# Side-chain replacements at an antibody interface with IacB

The site on the IacB protein poses a problem of mixed chemistry. Its helices and loops place hydrophobic side chains beside glutamates, glutamines and exposed backbone, so an antibody must cover nonpolar surface without stranding polar groups. Every statement about binding here, like every structure, comes from computation rather than experiment.

Target sequence: MHRVLFCIGINQNFMNATAEEGKQVWQAFSQMMQGIDELPGVTILGIMDDDRIMVGPSATAPWTAYIMADVPDYEAVVTACNFFRTIPVGDGTYKLWKYARVEARIGRELVVPE

Starting antibody Fv: VH: EVQLVQSGPELKKPGASVKVSCKASGYTSTVYIMNWVRQAPGQGLEWMGWILNILNKPTYADDFKGRFVFSLDTSVSTAYLQISSLKAEDTAVYYCERKNGPYNWGQGTLVTVSS VL: DIQVTQSPSSLSASVGDRVTITCITSTDVGKHLNWYQQKPGKVPKLLISGASTLRPGVPSRFSGSGSGTDFTLTISSLQPEDVATYYCLQHFSSPLTFGQGTKVEIK

This is the structural model for those sequences.
């Protein structure tokens, strides 16, 4: 079992989306989340965005949303990331990754010594 | 209302092939896993494998690698199980199963392999 | 592969009895364990997902507990319509594995 942080960054295609296109992107994102939850052995521990405020140096950090999960193996991580390339937006001309990128940080639970 | 409706019973001779269908209706999710489960007469449930629709990617349990093939036709929301080179021990009820919902099992397809 | 050992293999009880079925996995599966009911001649039905989550439409006399390696399905007051074979399934890692089943009968 691995502790994973999926880091998601929206791009200019999402920033320039019309209201209707933006709604379709959110529907695709919802389908991606359902897909991750369907994968055997995956437990979503939390999801967040950083859209309120950022404190500290962030000039090179492209990420805006984060999914923390426990996964059974590396294949689950690859499968989850591939949802961005395969899940259609709207009529399916574009996929989710046109509007957002994803990277995975694969690690373990951090145990802080007392 | 969600449903999985499977094709009817099959009677085959050893060495033949069979293709079982499983048609989904009422689902709104575009990402899903379709599981296939076997139950030989008087026996328990045995997981055969699954197929992830969005990647069109099957995964098979070890005993089902080779003669068993999962596939999808998304244009008609139908999953398929094909068994080639049928043996008498393939006689069983074959179920499709899809998670989410109170009754996500197909009704089962009896495949009988007999001389 | 994760082995799933289900016990007992069969049991006979009177209407109103408390019935307990256990599943033990060879490896920690967290809460990734489901319980299914298969009545004679019928298709399996999901009763409990995630070790303890009762599915909609399932009578409240059914409950599940446990995490890790030890899991229990409990029928608080056995009814005639509960005559069935019960299976657990670990869905933590491939290959997914069912327990061998527990046949429940009325005395």
């Amino acid at each position: 079992m691995h502790r994973v942080l999926f880091c998601i960054g929206i791009n200019q295609n999402f920033m320039n989306a019309t209201a209707e296109e933006g709604k379709q992107v959110w529907q695709a994102f919802s389908q991606m989340m359902q897909g991750i939850d369907e994968l055997p052995g995956v437990t979503i521990l939390g999801i967040m965005d950083d859209d309120r405020i950022m404190v500290g140096p962030s000039a090179t950090a492209p990420w805006t949303a984060y999914i923390m999960a426990d996964v059974p193996d590396y294949e689950a991580v690859v499968t989850a990331c591939n949802f961005f390339r395969t899940i259609p937006v709207g009529d399916g001309t574009y996929k989710l990754w046109k509007y957002a990128r994803v990277e995975a940080r694969i690690g373990r639970e951090l145990v802080v010594p007392e | 209302e969600v449903q999985l409706v499977q094709s009817g019973p099959e009677l085959k001779k050893p060495g033949a092939s069979v293709k079982v269908s499983c048609k989904a209706s009422g689902y709104t999710s575009t990402v899903y896993i379709m599981n296939w489960v076997r139950q030989a007469p008087g026996q328990g449930l045995e997981w055969m494998g699954w197929i992830l629709n969005i990647l069109n990617k099957p995964t098979y349990a070890d005993d089902f690698k080779g003669r068993f093939v999962f596939s999808l036709d998304t244009s008609v929301s139908t999953a398929y199980l094909q068994i080639s080179s049928l043996k008498a021990e393939d006689t069983a009820v074959y179920y499709c199963e899809r998670k989410n919902g109170p009754y996500n099992w197909g009704q089962g397809t009896l495949v009988t392999v007999s001389s | 592969d994760i082995q799933v050992t289900q016990s007992p293999s069969s049991l006979s009880a009177s209407v109103g009895d408390r019935v307990t079925i256990t599943c033990i996995t060879s490896t920690d599966v967290g809460k990734h364990l489901n319980w299914y009911q298969q009545k004679p001649g019928k298709v399996p039905k999901l009763l409990i997902s995630g070790a303890s989550t009762l599915r909609p439409g399932v009578p409240s006399r059914f409950s599940g507990s446990g995490s890790g390696t030890d899991f229990t399905l409990t029928i608080s007051s056995l009814q005639p319509e509960d005559v069935a074979t019960y299976y657990c399934l670990q869905h933590f890692s491939s290959p997914l594995t069912f327990g061998q089943g527990t046949k429940v009968e009325i005395k």

Numbering is sequential along each chain. Antibody residues are marked VH or VL; unmarked residues belong to IacB. Each mutant is made from and compared with the working design, the best so far, which changes only when a mutant is carried forward.

## 1. VH Ile33Ala + VL Phe92Leu

VH Ile33 in CDR-H1 rests against Leu39, while VL Phe92 in CDR-L3 covers Met1 and Pro72. The mutant is a far poorer predicted binder, with no reliable placement on IacB. Both replacements shrink hydrophobic side chains, which may leave gaps.

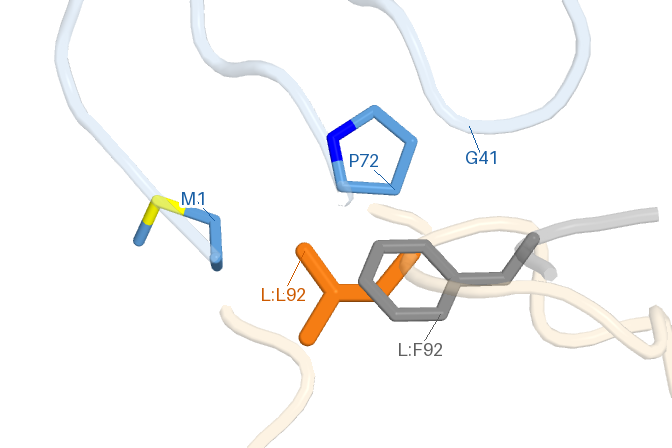
VL Phe92Leu near Met1, Gly41 and Pro72, with the old side chain gray, the new one orange and target residues blue. These views use one predicted model apiece and draw its polar contacts as dashes; the description keeps to bonds found in a majority of the models.

## 2. VH Lys99Gly

VH Lys99 in CDR-H3 only grazes Glu38. With glycine, the modelled interaction gets much weaker and the docking becomes uncertain. So slight a contact hardly explains this, but the lysine may offset the glutamate's charge, and glycine may loosen the loop.

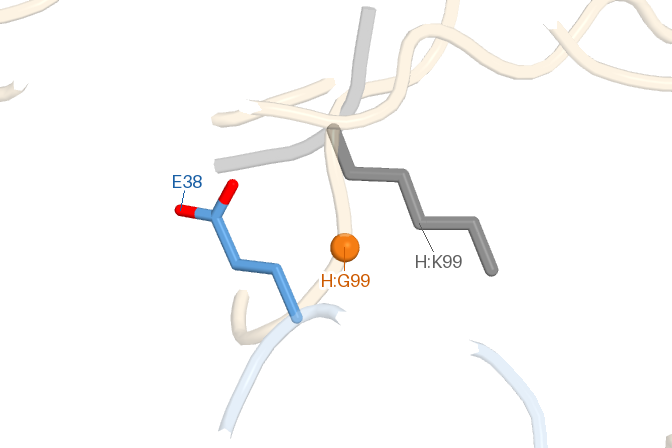
VH Lys99Gly near Glu38.

## 3. VH Thr28Arg + VH Leu55Tyr

VH Thr28 in CDR-H1 brushes Gln31, and VH Leu55 in CDR-H2 lies against Thr86. This pair is predicted to bind far more weakly. No dependable complex emerges, though either larger side chain could crowd the helices.

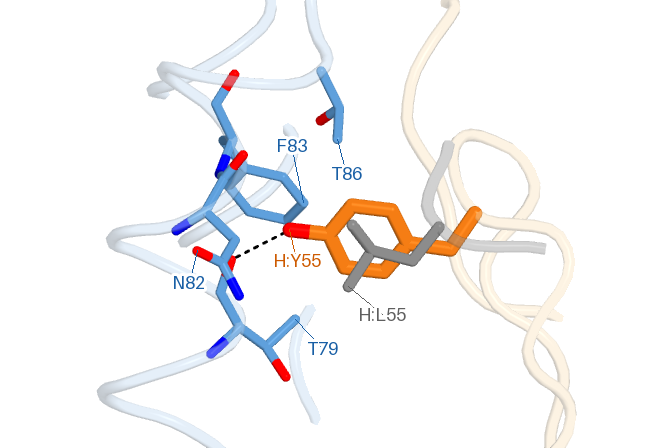
VH Leu55Tyr with Thr79, Asn82, Phe83 and Thr86.

## 4. VH Thr30Ile + VH Ile54Val + VL Phe92His

VH Thr30 hydrogen-bonds to Gln31 through both backbone and side chain. VH Ile54 contacts Phe83, Thr86 and Ile87, and VL Phe92 covers Met1 and Pro72. Predicted binding weakens sharply, leaving no trustworthy pose. Polar histidine may suit the nonpolar patch poorly, but its effect is not isolated.

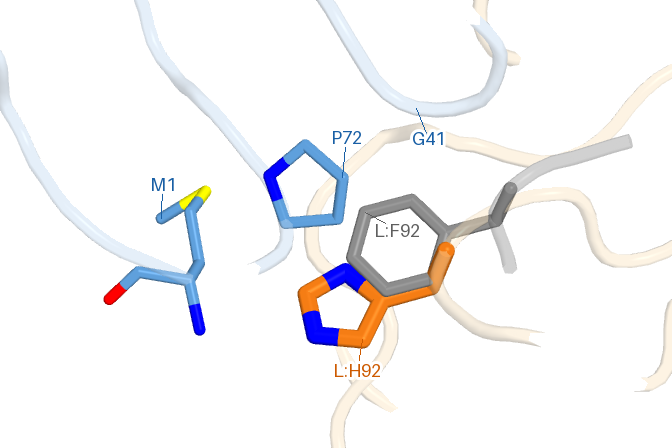
VL Phe92His with Met1, Gly41 and Pro72.

## 5. VH Ile33Leu + VH Ile54Leu + VH Leu55Gly

The original residues meet Leu39, the Phe83/Thr86/Ile87 cluster and Thr86, respectively. The result is a much poorer predicted binder of uncertain orientation. Leucine branches differently from isoleucine and glycine removes a side chain altogether, so the hydrophobic fit may suffer in several places.

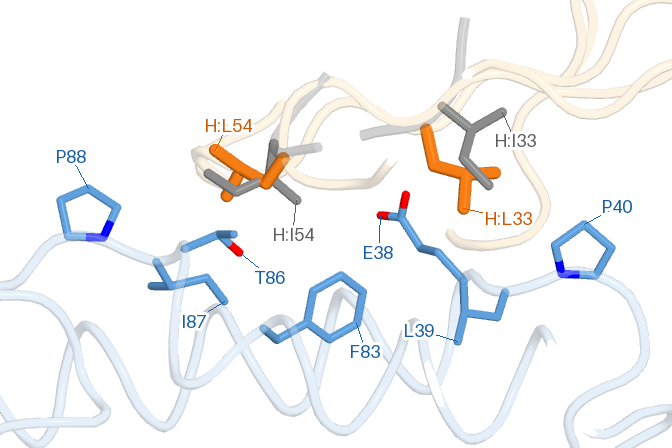
VH Ile33Leu + VH Ile54Leu with Leu39, Phe83, Thr86 and Ile87.

## 6. VH Lys99Asn + VL Phe92Pro

VH Lys99 sits at the edge of Glu38, and VL Phe92 lies over Met1 and Pro72. The modelled interaction becomes far weaker, without a settled binding mode. Losing the positive charge, losing the aromatic ring or constraining CDR-L3 could each contribute.

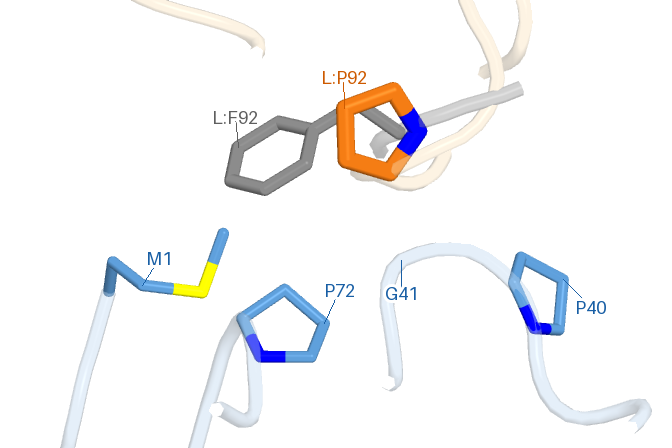
VL Phe92Pro with Met1, Pro40, Gly41 and Pro72.

## 7. VH Ile33Leu + VH Leu55Phe + VL Phe92Pro

These positions touch Leu39, Thr86 and the Met1/Pro72 patch, respectively. Much weaker binding is predicted, and the antibody cannot be placed reliably. All three replacements are nonpolar, which suggests that shape matters as well as hydrophobicity.

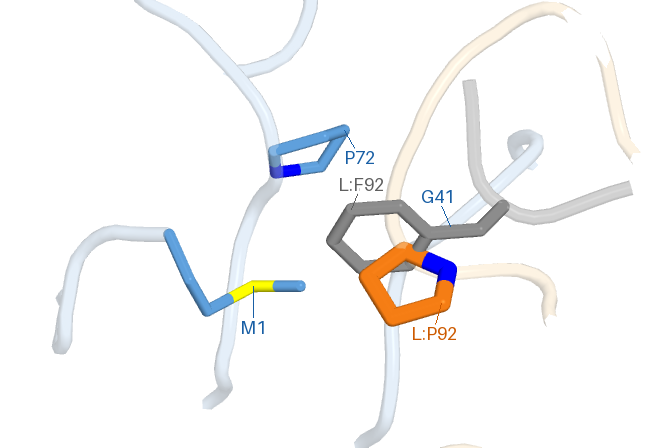
VL Phe92Pro beside Met1, Gly41 and Pro72.

## 8. VH Lys57His + VL His32Lys

VH Lys57 in CDR-H2 forms a salt bridge with Glu75. VL His32 in CDR-L1 lies along Gly41 and Val42 and hydrogen-bonds to Thr43. The exchange gives a far poorer predicted binder with no convincing pose. Histidine, shorter and mostly neutral, probably cannot sustain the salt bridge, while lysine lacks a flat ring for packing.

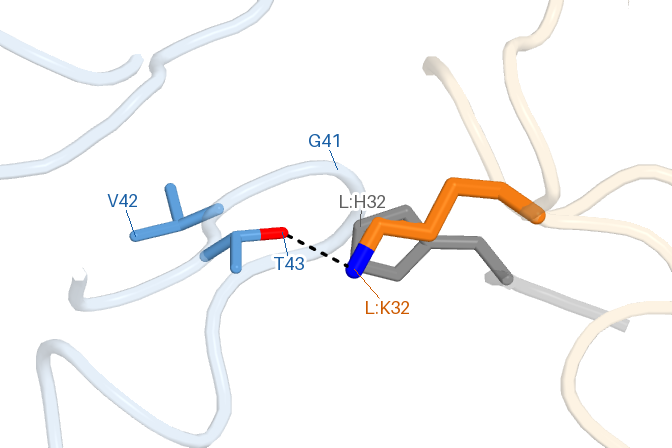
VL His32Lys with Gly41, Val42 and Thr43.

## 9. VH Ser29Tyr

VH Ser29 in CDR-H1 hydrogen-bonds to Gln31. The tyrosine mutant is predicted to bind more weakly. Its placement is uncertain, but a bulky ring may be unable to position its hydroxyl as serine does.

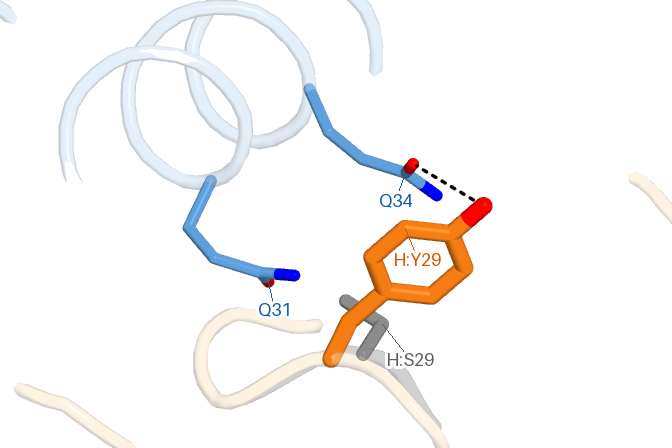
VH Ser29Tyr near Gln31 and Gln34.

## 10. VH Thr30Ile

VH Thr30 packs against Gln31 and makes backbone and side-chain hydrogen bonds to it. Alone, this replacement yields a better predicted binder and is carried forward. Isoleucine keeps the backbone bond and the packing, and also reaches Pro88. The added nonpolar contact apparently outweighs the lost hydroxyl, and mutant 4 probably suffered from its other replacements.

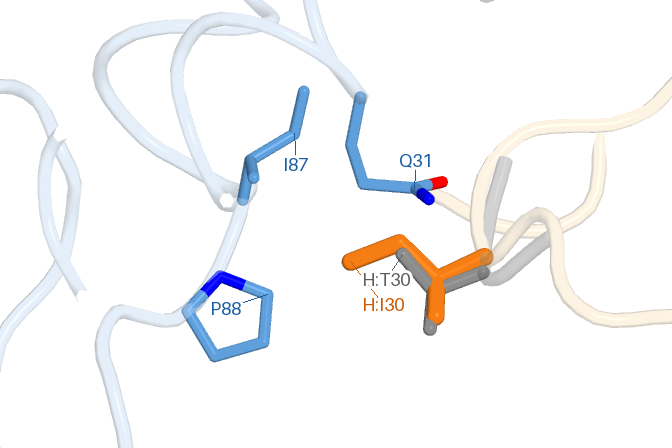
VH Thr30Ile with Gln31, Ile87 and Pro88.

## 11. VH Leu55Gln + VH Pro58Ile + VH Asn100Asp

VH Leu55 touches Thr86, VH Pro58 in CDR-H2 has no lasting target contact, and VH Asn100 in CDR-H3 hydrogen-bonds to Glu38. The modelled interaction gets stronger, and all three replacements enter the working design.

VH Gln55 contacts Thr79, Asn82 and Thr86, hydrogen-bonding to Thr86 and the Thr79 backbone, while VH Ile58 stays clear of IacB. VH Asp100 bonds to Glu38 through backbone, although their negative charges lie close. VH Val31 gains backbone bonds to Gln31 and Gln34, and VH Ser29 a bond to Gln34. Together these may outweigh the repulsion and the lost packing of VH Val31 on Gly35 and VH Ile33 on Pro40.

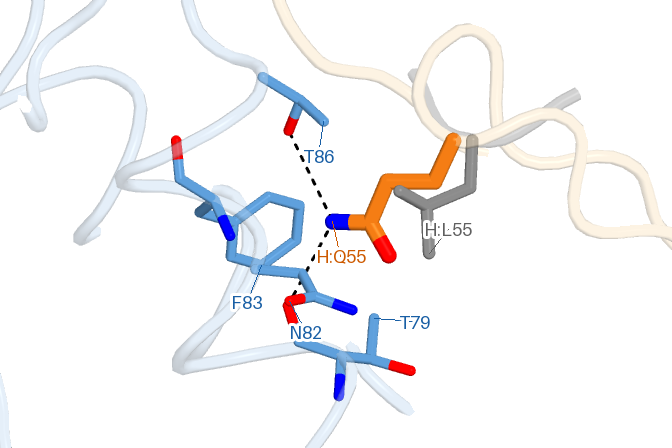
VH Leu55Gln with Thr79, Asn82, Phe83 and Thr86.

## 12. VH Ile30Thr + VH Ile33Arg + VH Ile54Tyr

The three isoleucines contact Gln31 and Pro88, Leu39, and the Phe83/Thr86/Ile87 cluster, respectively. This mutant is predicted to bind much more weakly and has no credible docked structure. Besides undoing an earlier gain, it introduces charge and bulk where compact hydrophobes probably fit better.

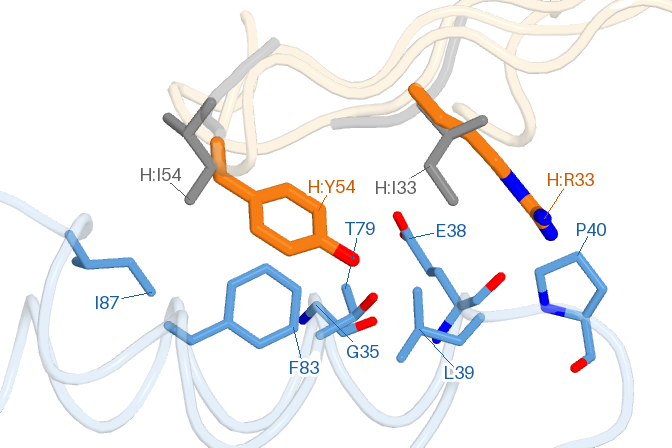
VH Ile54Tyr + VH Ile33Arg, laid onto the earlier design's pose, near Glu38, Leu39, Phe83 and Ile87.

## 13. VH Ile30Pro + VH Asp100Asn + VL Phe92Tyr

VH Ile30 touches Pro88 and, like VH Asp100 at Glu38, makes a backbone hydrogen bond, in its case to Gln31. VL Phe92 now contacts Gly41 and Pro72, with a backbone bond to Gly41. The combination is a poorer predicted binder.

VH Pro30 keeps only its packing on Gln31, VL Tyr92 keeps only Pro72, and VH Val31 loses both backbone bonds. VH Asn100 hydrogen-bonds to Glu38 without repulsion, but this apparently cannot offset those losses.

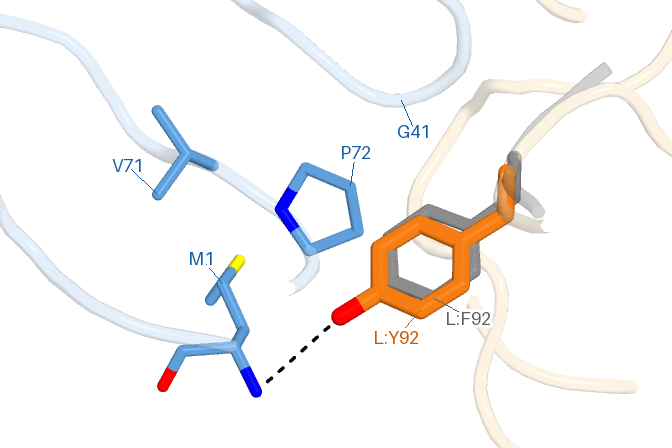
VL Phe92Tyr with Met1, Gly41, Val71 and Pro72.

## 14. VH Ile54Val + VH Gln55Leu + VL Pro95Lys

VH Ile54 meets Phe83, Thr86 and Ile87, VH Gln55 hydrogen-bonds to Thr79 and Thr86, and VL Pro95 in CDR-L3 makes no persistent contact. Tighter binding is predicted, so this becomes the working design.

VH Val54 retains only Phe83, while VH Leu55 spreads across Thr79, Asn82, Phe83 and Thr86. VH Trp50 gains contact with Pro40, and VL Lys95 stays off the target. The smaller valine may let leucine settle against the helix, making glutamine's bonds dispensable, though no replacement is isolated.

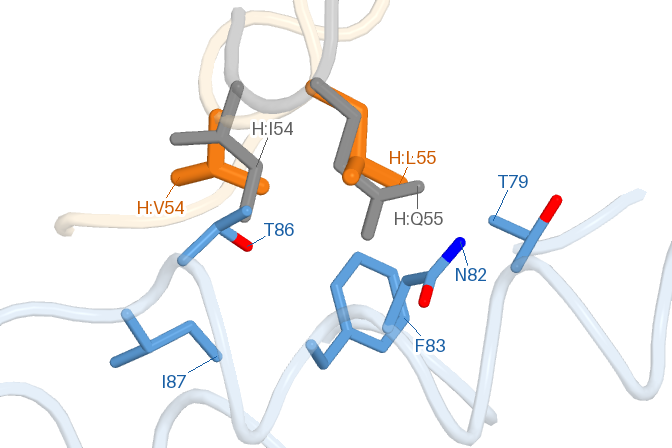
VH Gln55Leu + VH Ile54Val with Thr79, Asn82, Phe83, Thr86 and Ile87.

## 15. VH Ile30Thr + VH Leu52Asn + VL Phe92Met

VH Ile30 contacts Gln31 and Pro88, VH Leu52 in CDR-H2 leans on Phe83, and VL Phe92 covers Gly41 and Pro72. The modelled interaction gets far weaker. The antibody shifts to a different pose, in which VH Thr30 disengages, VH Asn52 hydrogen-bonds to Thr79 and VL Met92 keeps only the backbone bond to Gly41. Losing three packing sites probably costs more than one polar contact returns.

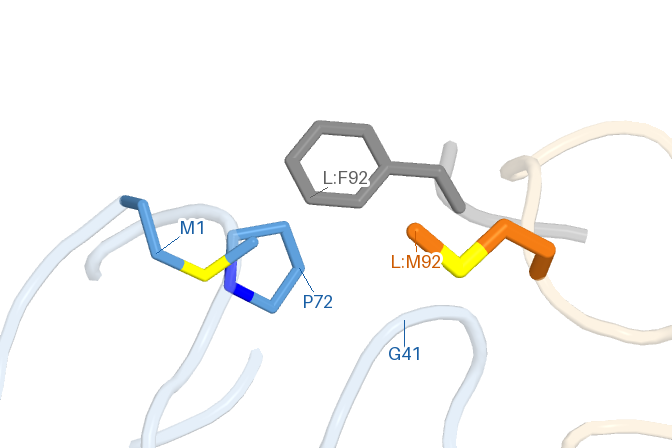
VL Phe92Met with Met1, Gly41 and Pro72.

## 16. VH Val31Pro

VH Val31 packs against Gln31, Phe83 and Ile87 and makes backbone hydrogen bonds to Gln31 and Gln34. Proline here makes a poorer predicted binder. It preserves the packing and adds Gly35, yet both bonds vanish, and VH Ile30 loses its Gln31 bond and Pro88 contact. Proline's missing amide hydrogen and rigid ring probably disrupt how this backbone meets the helix.

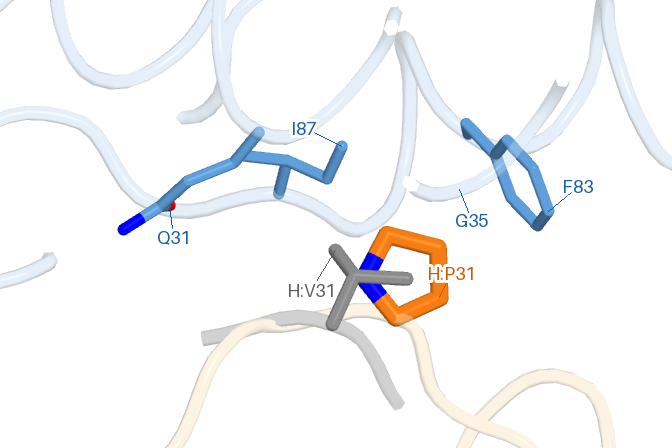
VH Val31Pro with Gln31, Gly35, Phe83 and Ile87.

## 17. VH Pro102Thr + VL Arg55Gln

Neither VH Pro102 in CDR-H3 nor VL Arg55 in CDR-L2 contacts IacB consistently. The mutant is predicted to bind more tightly, and both replacements are kept. VH Thr102 just skims Glu38 and VL Gln55 makes no steady contact, so the benefit seems indirect. VH Lys99 now packs against Glu38, VH Asp100 gains a backbone bond to Gln34, and VH Val54 reaches Ile87, perhaps because CDR-H3 settles differently.

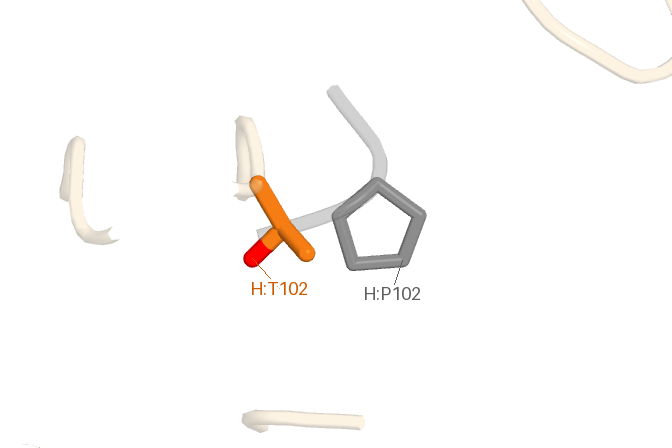
VH Pro102Thr, with no target residue close enough to be drawn.

## The resulting design and what IacB asks of a binder

Mutant 17 is the best design overall, a far better predicted binder than the start, with a confidently modelled interface. It carries VH Thr30Ile + VH Ile54Val + VH Pro58Ile + VH Asn100Asp + VH Pro102Thr + VL Arg55Gln + VL Pro95Lys.

Final sequence: VH: EVQLVQSGPELKKPGASVKVSCKASGYTSIVYIMNWVRQAPGQGLEWMGWILNVLNKITYADDFKGRFVFSLDTSVSTAYLQISSLKAEDTAVYYCERKDGTYNWGQGTLVTVSS VL: DIQVTQSPSSLSASVGDRVTITCITSTDVGKHLNWYQQKPGKVPKLLISGASTLQPGVPSRFSGSGSGTDFTLTISSLQPEDVATYYCLQHFSSKLTFGQGTKVEIK

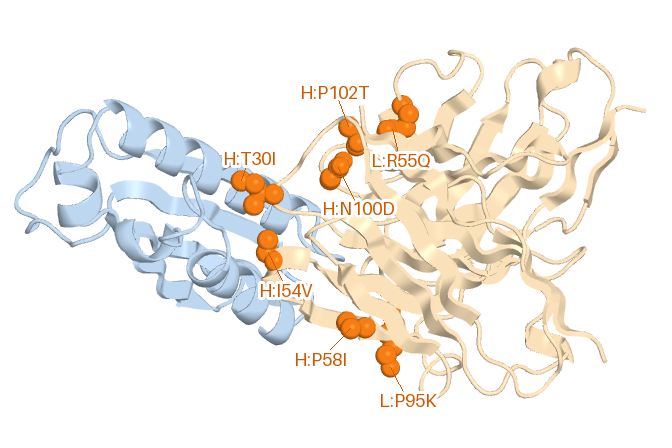
The whole final complex, with IacB pale blue, the antibody pale orange and side chains that differ from the start as orange spheres.

The predictions favor aliphatic side chains around Phe83, Thr86, Ile87 and Pro88, supplied by VH Ile30, VH Val31, VH Leu52, VH Val54 and VH Leu55. They also favor backbone hydrogen bonds from CDR-H1 and CDR-H3 to Gln31, Gln34 and Glu38, with VH Lys99 beside Glu38 and VH Lys57 paired with Glu75. Rings cover the remainder: VH Trp50 on Pro40, VL His32 along Gly41 to Thr43, and VL Phe92 over Met1 and Pro72. VL His91 and VL Phe92 also bond to the Gly41 backbone.

Single replacements argue against glycine at VH 99, proline at VH 31 and tyrosine at VH 29. The predictions also disfavor replacing VH Ile33 or VL Phe92 and placing aromatics at VH 54 or VH 55, although that evidence comes only from combined replacements.